Student: Which surface does this minibinder cover on its target, a bacterial DUF192 domain-containing protein?

The target sequence is MGWEIKARMVQVVNQTRRAILASQCEVARSFFARGRGLLGRQSLPVGGGLLIEPCNSIHMLFMRFAIDAIFVDRNGTVVALYPDLPPWRIYAGHRQARYVLELPVGVIAATNTVVGDQIVVQELQE

The starting binder is QPYEDGEFWVAKVEDGEVEILNLPISEDDPLYAELKAYAANHPGYHVFPRKDFKTVEEVRAALAQ

The predicted pose of the binder on its target:
């Protein structure tokens, strides 16, 4: 296991649908960042999002706004979808998921993303 | 290394279904007041201190009352 350099921002593409899910998606991989998630924020910008890894489940307690959530396994396959996931929802997840994408509401519908689609994550230059 | 977990279970009961979350906050967290206020104003949301309820099974038993 070598040293890992992690980008602060990534582009997330639904390769199956040939559609961008997020053009500037933040990444949370530390214990502290993963626990915080989107707490304290009032919205996500268009084209934004948060990728949380490792993560197979989330809650929406204390959230100020709804999101679209996409759960993706270690092979890049979408395993669960939660469009318009509202604040105070106790659980959203899938036991096979490796990471979750937390996106603005409407992205799942606009990209026609379904379970089984392939997702590619690409680091952005700073 | 000490086990660091939240001090509370939060349970939602809706349409006969029960969902339970261990919430990683403490009594000193500013969000604790918000949690209590939400539960007080939303039927079906319940907060259980982990000091009094050690397992999810104990929480389920309390909700069955």
């Amino acid at each position: 296991m070598g040293w890992e350099i992690k980008a602060r921002m990534v582009q997330v593409v639904n390769q199956t649908r040939r559609a961008i899910l997020a053009s500037q998606c933040e990444v949370a991989r530390s214990f502290f960042a993963r626990g915080r998630g989107l707490l304290g924020r009032q919205s996500l910008p268009v084209g934004g999002g948060l990728l949380i890894e490792p993560c197979n489940s989330i809650h929406m307690l204390f959230m100020r706004f709804a999101i679209d959530a996409i759960f993706v396994d270690r092979n890049g396959t979408v395993v669960a979808l939660y469009p318009d996931l509202p604040p105070w929802r106790i659980y959203a997840g899938h036991r096979q998921a490796r990471y979750v994408l937390e996106l603005p509401v409407g992205v799942i519908a606009a990209t026609n993303t379904v379970v089984g689609d392939q997702i590619v994550v690409q680091e952005l230059q700073e | 290394q000490p086990y660091e977990d939240g001090e509370f279970w939060v349970a939602k009961v809706e349409d006969g279904e029960v969902e339970i979350l261990n919430l990683p906050i403490s009594e000193d967290d500013p969000l604790y007041a918000e949690l209590k206020a939400y539960a007080a104003n939303h039927p079906g949301y319940h907060v259980f201190p982990r000091k009094d309820f050690k397992t999810v099974e104990e929480v389920r038993a309390a909700l069955a009352q």

Tutor: It covers a patch made mostly of loops. The target presents His59, Leu61, Phe62, Trp88 and Ile90, a largely hydrophobic set, along with the charged Arg64. The binder meets them with two strands, its first helix and a loop. Every structure and every effect on binding here is computed, not measured.

Student: Each trial mutates the parent, the best binder so far. What does p.Leu31Ile do?

Tutor: Predicted affinity is much lower. Leu31, in the binder's first helix, rests against the target's Phe62, and the mutant has no reliable placement. Isoleucine branches close to the backbone, which may suit this helical site poorly.

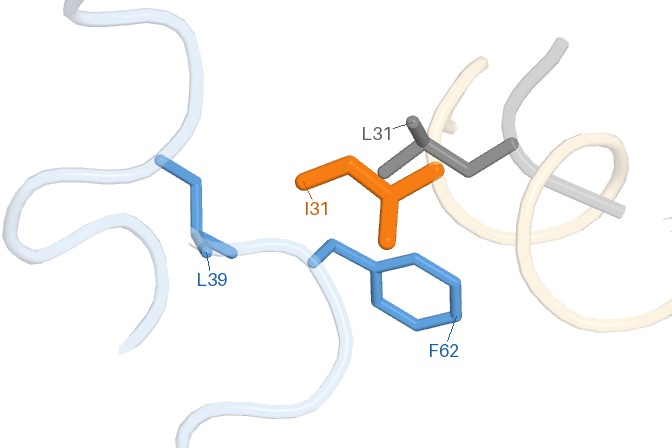
The p.Leu31Ile site with target Leu39 and Phe62, showing the old side chain in gray, the new in orange and target residues in blue. Here and below, any dashes link polar atoms that lie close in one sampled model; the text follows the consensus of the predictions, so the two can differ.

Student: And p.Tyr38Ile, further along that helix?

Tutor: Computed binding goes down sharply. Tyr38 lies against the target's Trp88, and with isoleucine the model cannot settle on a complex. A broad ring probably covers tryptophan better than a short, branched chain.

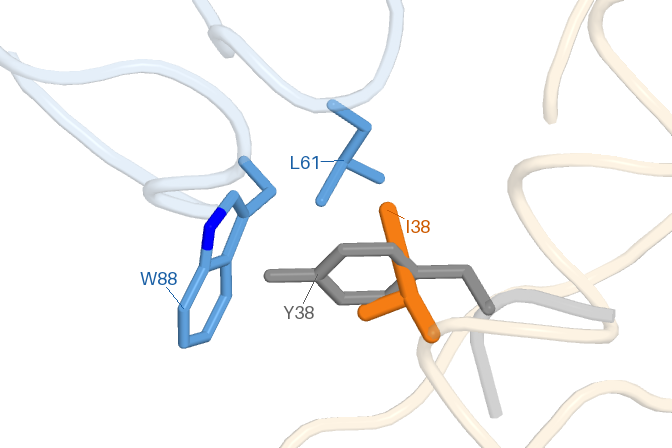
The p.Tyr38Ile site with target Leu61 and Trp88.

Student: What about p.Leu21Phe?

Tutor: It is predicted to diminish binding greatly. Leu21, on the second strand, fits against the target's His59 and Leu61. The mutant's position is uncertain, but a rigid ring may be too bulky there.

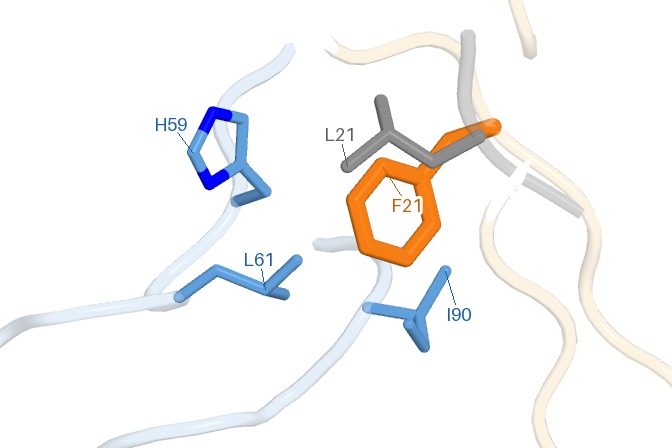
The p.Leu21Phe variant laid onto the parent's pose, with target His59, Leu61 and Ile90.

Student: How does p.Leu23Ile fare?

Tutor: It is less likely to bind, by the model. Leu23, on the same strand, touches the target's Leu61 and Phe62, while the mutant lacks a dependable pose. The two side chains are isomers, so shape seems to matter beyond hydrophobicity.

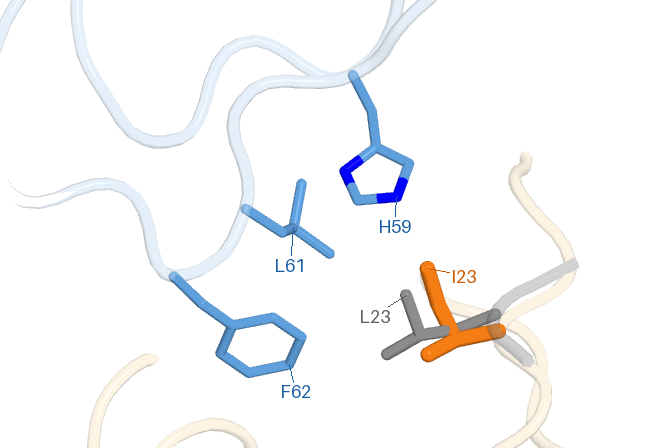
The p.Leu23Ile site with target His59, Leu61 and Phe62.

Student: What happens with p.Leu31Tyr?

Tutor: Computed binding goes up. Tyrosine keeps the contact with the target's Phe62 and also reaches its Leu39. Unlike isoleucine, it offers a long, flat side chain, which plausibly covers more hydrophobic surface. This becomes the parent.

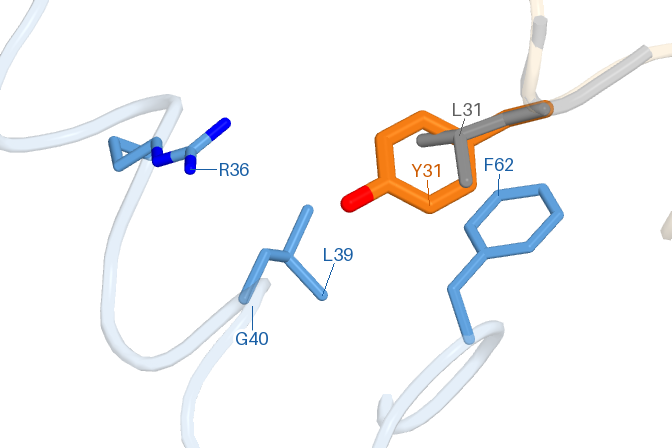
The p.Leu31Tyr site with target Arg36, Leu39, Gly40 and Phe62.

Student: What comes of p.Glu19Lys/p.Glu34Ala/p.Tyr38Phe?

Tutor: Predicted affinity is far lower, with no convincing complex. In the parent, Glu19 on the second strand touches the target's Ile90, helical Glu34 touches Phe62 and forms a salt bridge with Arg64, and Tyr38 meets Trp88. Alanine cannot make that bridge, but no single mutation can be blamed.

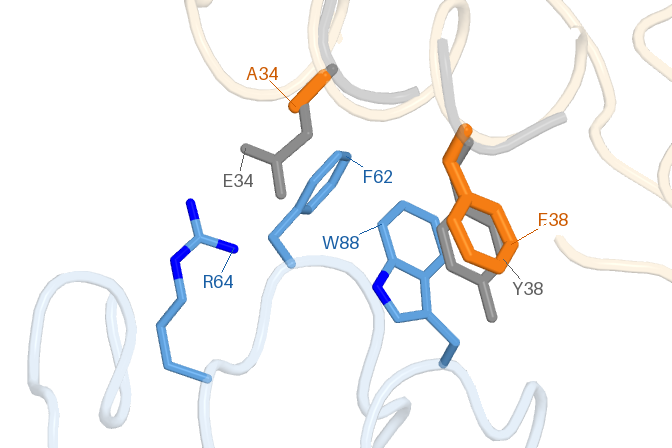
The p.Glu34Ala/p.Tyr38Phe sites laid onto the parent's pose, with target Phe62, Arg64 and Trp88.

Student: And p.Lys12Ala?

Tutor: The binder is much less likely to bind, by the model. Lys12, on the first strand, leans on the target's Ile90, and the mutant finds no clear placement. Lysine's hydrocarbon stem may supply cover that nothing else in this parent replaces.

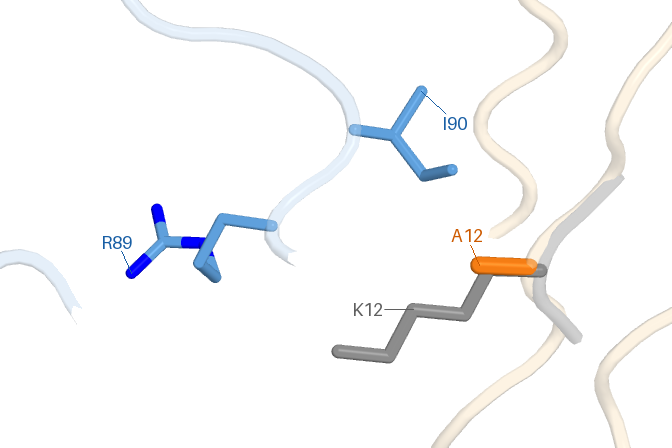
The p.Lys12Ala variant laid onto the parent's pose, with target Arg89 and Ile90.

Student: What of p.Leu21Gly/p.Glu34Lys/p.Tyr45Glu?

Tutor: Together they are predicted to diminish binding severely, leaving the pose unresolved. Glycine removes the side chain facing the target's His59 and Leu61, and lysine puts a positive charge near Arg64. Glutamate replaces the loop tyrosine that hydrogen-bonds to the backbone of the target's Trp88. Any of these could contribute.

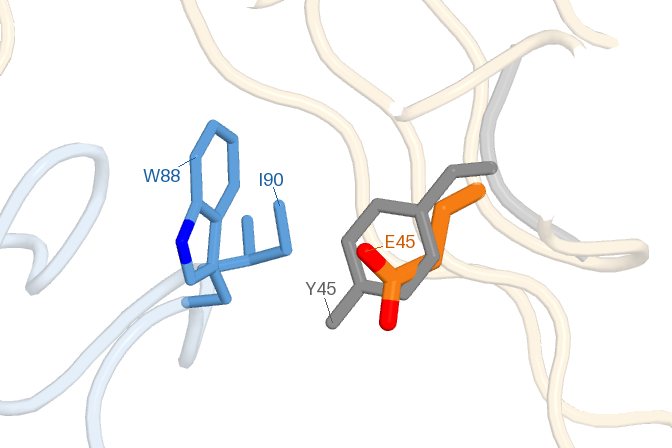
The p.Tyr45Glu site laid onto the parent's pose, with target Trp88 and Ile90.

Student: What does p.Leu35Ala do?

Tutor: Computed binding goes down steeply. Helical Leu35 touches both Phe62 and Trp88 of the target. No trustworthy complex emerges with alanine, whose methyl group probably leaves a gap between those rings.

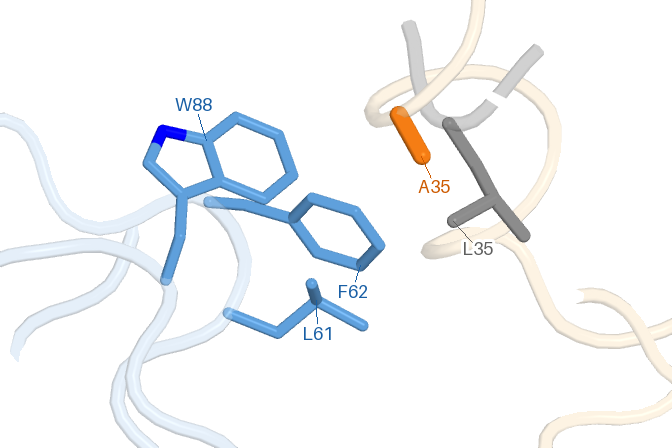
The p.Leu35Ala site with target Leu61, Phe62 and Trp88.

Student: And p.Pro24Asn?

Tutor: It is predicted to boost binding. Neither residue makes a lasting target contact from this loop, so contacts do not explain the gain. Replacing proline might let the backbone relax. The parent now carries Asn24 alongside Tyr31.

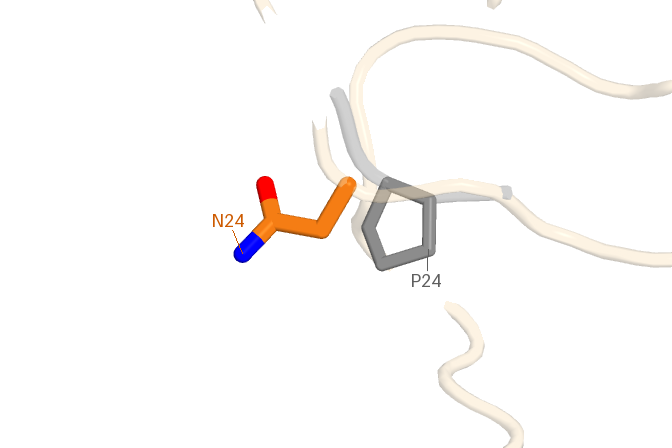
The p.Pro24Asn site, with no target residue close enough to be drawn.

Student: How does p.Lys12Ala behave in this parent?

Tutor: Predicted affinity is again much lower, and the placement doubtful. Here Lys12 touches the target's Ile90 but also sits near its like-charged Arg89. Removing that possible repulsion apparently does not, alone, make up for the shorter side chain.

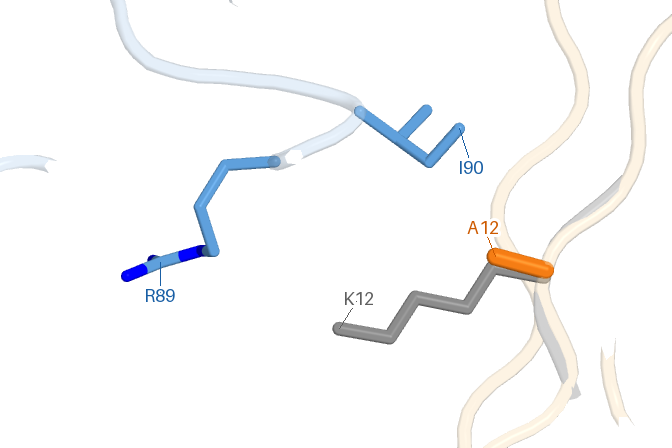
The p.Lys12Ala variant laid onto the current parent's pose, with target Arg89 and Ile90.

Student: What about p.Gln1Glu/p.Leu23His/p.Tyr38Leu?

Tutor: That variant is far less likely to bind, by the model, and has no firm pose. Terminal Gln1 only grazes the target's Arg34, Ser57 and His59. Leu23 meets His59, Leu61 and Phe62, where histidine would be more polar, and the ring facing Trp88 is lost. Their effects cannot be separated.

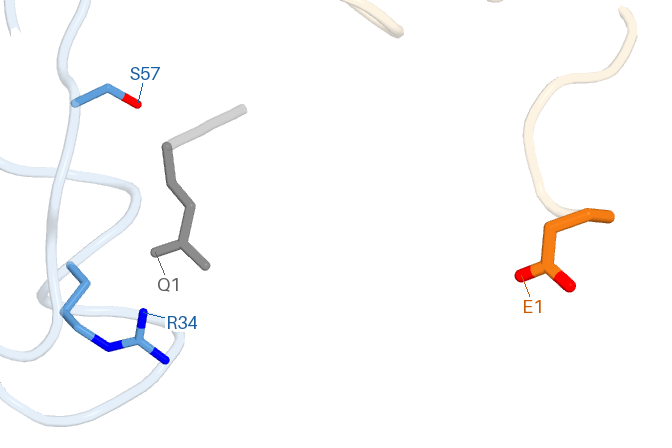
The p.Gln1Glu site laid onto the parent's pose, with target Arg34 and Ser57.

Student: What follows from p.Glu19Tyr?

Tutor: Computed binding goes down a long way. Tyrosine keeps the target's Ile90 and adds Tyr91. The binder's Leu21 trades Leu61 for Ile90, and its Tyr45 gains both. The ring may shift the strand unfavorably, but the contacts do not readily explain so large a loss.

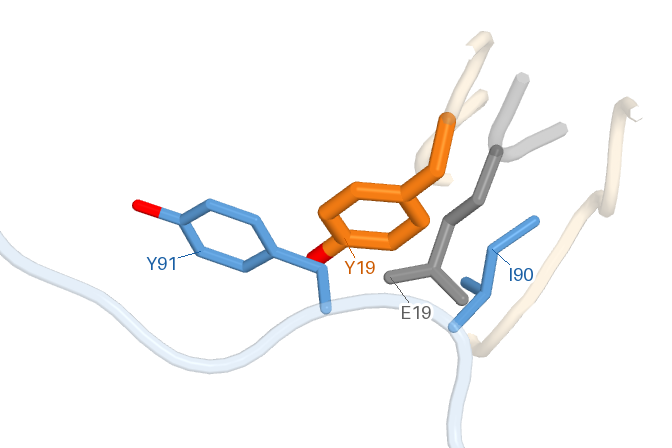
The p.Glu19Tyr site with target Ile90 and Tyr91.

Student: And p.Gln1Met/p.Glu34Phe/p.Tyr45Leu?

Tutor: Predicted affinity is far lower, and the arrangement is uncertain. Gln1 has only glancing contacts, but Glu34 touches the target's Phe62 and Trp88 and pairs with Arg64. Phenylalanine cannot form that salt bridge, and leucine lacks Tyr45's hydrogen-bonding hydroxyl. Those losses are plausible causes, though neither is isolated.

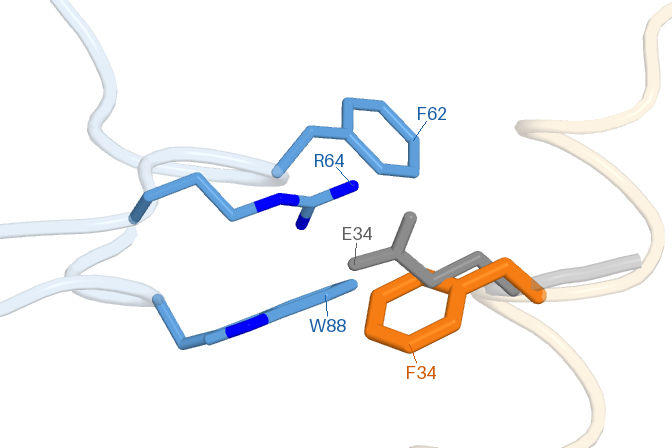
The p.Glu34Phe site laid onto the parent's pose, with target Phe62, Arg64 and Trp88.

Student: What does p.Gln1Arg do?

Tutor: It is predicted to diminish binding markedly, with no credible docking. Although Gln1 merely brushes the target's Arg34, Ser57 and His59, arginine would bring a positive charge toward Arg34, so repulsion is a possibility.

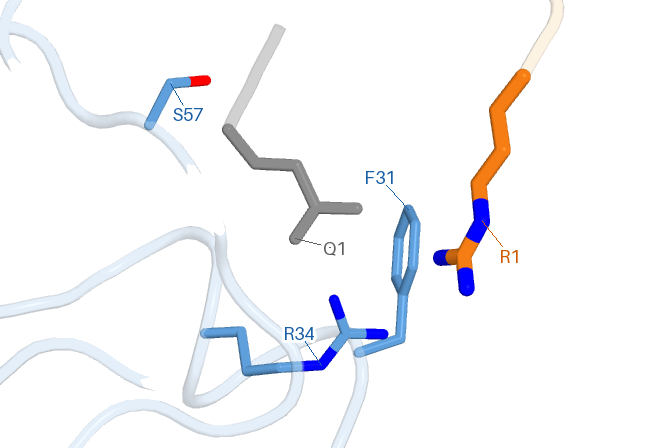
The p.Gln1Arg variant laid onto the parent's pose, with target Phe31, Arg34 and Ser57.

Student: How does p.Pro2Ile/p.Lys12Ala/p.Glu19Lys fare?

Tutor: It is more likely to bind, by the model, and becomes the parent. Ile2, near the terminus, skims the target's Ser57 as proline does. Ala12 hardly reaches Ile90 but removes the like charge beside Arg89, while Lys19 lies along Ile90 and Tyr91. On the binder's first strand, Val10 gains Ile90, and Glu14 gains contact and a salt bridge with Arg89. Perhaps these contacts replace what Lys12 supplies, making alanine tolerable here. The credit belongs to the combination.

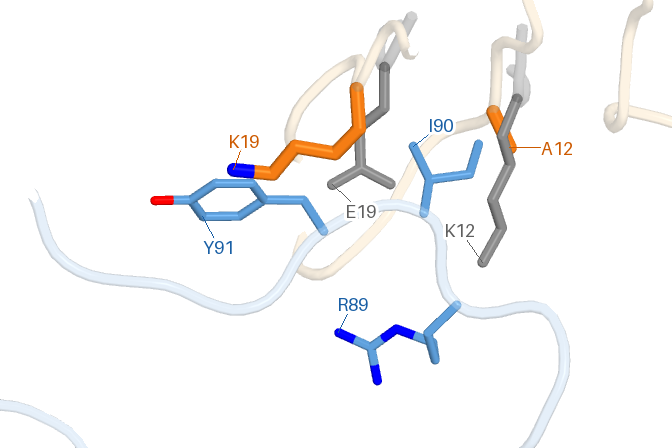
The p.Glu19Lys/p.Lys12Ala sites with target Arg89, Ile90 and Tyr91.

Student: What about p.Leu21Tyr/p.Tyr31Leu/p.Tyr38Arg?

Tutor: Computed binding goes down heavily, and no pose is well supported. Leu21, facing the target's His59 and Leu61, gives way to a bulky ring, while the tyrosines against Phe62 and Trp88 both disappear. This agrees with the single mutations at those positions, without showing which matters most.

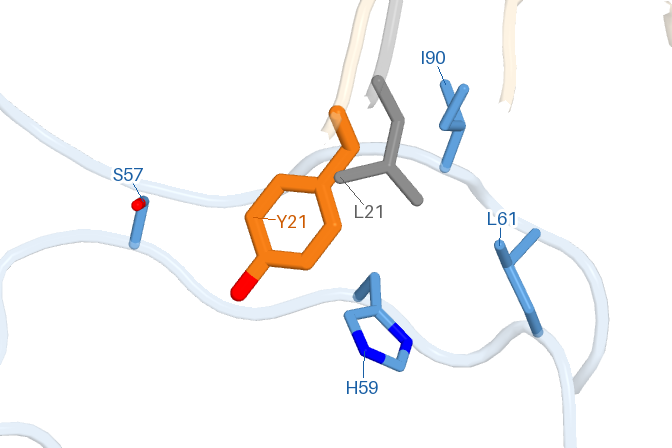
The p.Leu21Tyr site with target Ser57, His59, Leu61 and Ile90.

Student: And p.Tyr45Arg?

Tutor: Predicted affinity is substantially lower. Arginine keeps the hydrogen bond to the backbone of the target's Trp88, but loses tyrosine's snug contact with Trp88 and Ile90. The binder's Val10 also loses Ile90. The hydrogen bond alone seems insufficient without the ring.

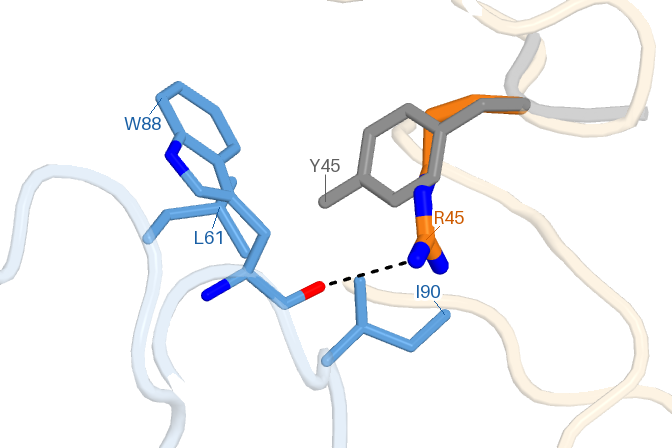
The p.Tyr45Arg site with target Leu61, Trp88 and Ile90.

Student: What does p.Asp15Ile do?

Tutor: Computed binding is essentially unchanged, so the parent stays. Asp15, in a loop, forms a salt bridge with the target's Arg89, whereas isoleucine rests against that arginine. One interaction may roughly substitute for the other.

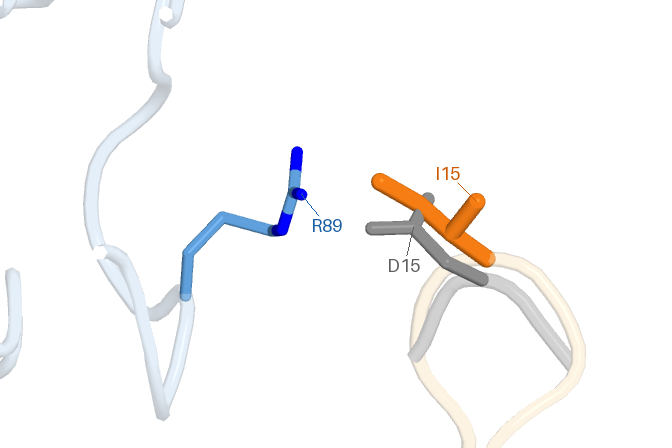
The p.Asp15Ile site with target Arg89.

Student: Which design comes out best overall?

Tutor: The one carrying p.Pro2Ile/p.Lys12Ala/p.Glu19Lys/p.Pro24Asn/p.Leu31Tyr. Its predicted affinity is much higher than the starting binder's, and its interface is modelled with confidence.

Its sequence is QIYEDGEFWVAAVEDGEVKILNLNISEDDPYYAELKAYAANHPGYHVFPRKDFKTVEEVRAALAQ

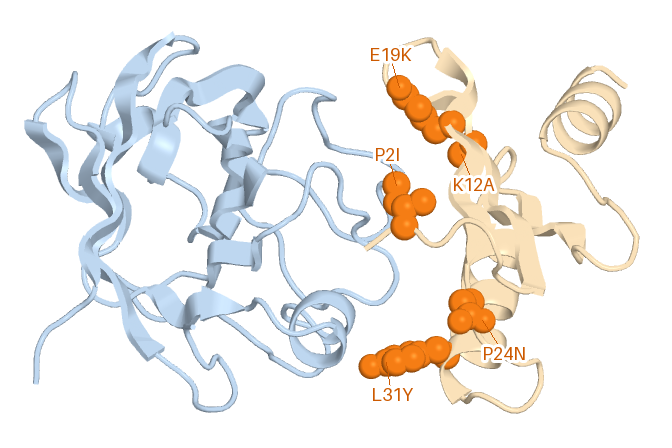
The final complex, with the target pale blue, the binder pale orange and side chains that differ from the start as orange spheres.

Student: So what does this target want from a binder?

Tutor: The predictions favor closely fitted hydrophobic cover for the target's Leu61, Phe62, Trp88 and Ile90. On the binder, that means leucines at 21, 23 and 35 and tyrosines at 31, 38 and 45, the last providing both a ring and a hydrogen bond to Trp88's backbone. Around this core, the best design pairs Glu34 with the target's Arg64 and Glu14 with Arg89, though neither bridge is tested alone. Position 15 accepts aspartate or isoleucine, and asparagine is preferred to proline at 24.

The predictions argue against isoleucine at 23, 31 or 38, rings at 21, tyrosine at 19, alanine at 35 and arginine at 1 or 45. They favor shortening Lys12 only in company with Ile2 and Lys19, where other binder residues cover the target's Ile90.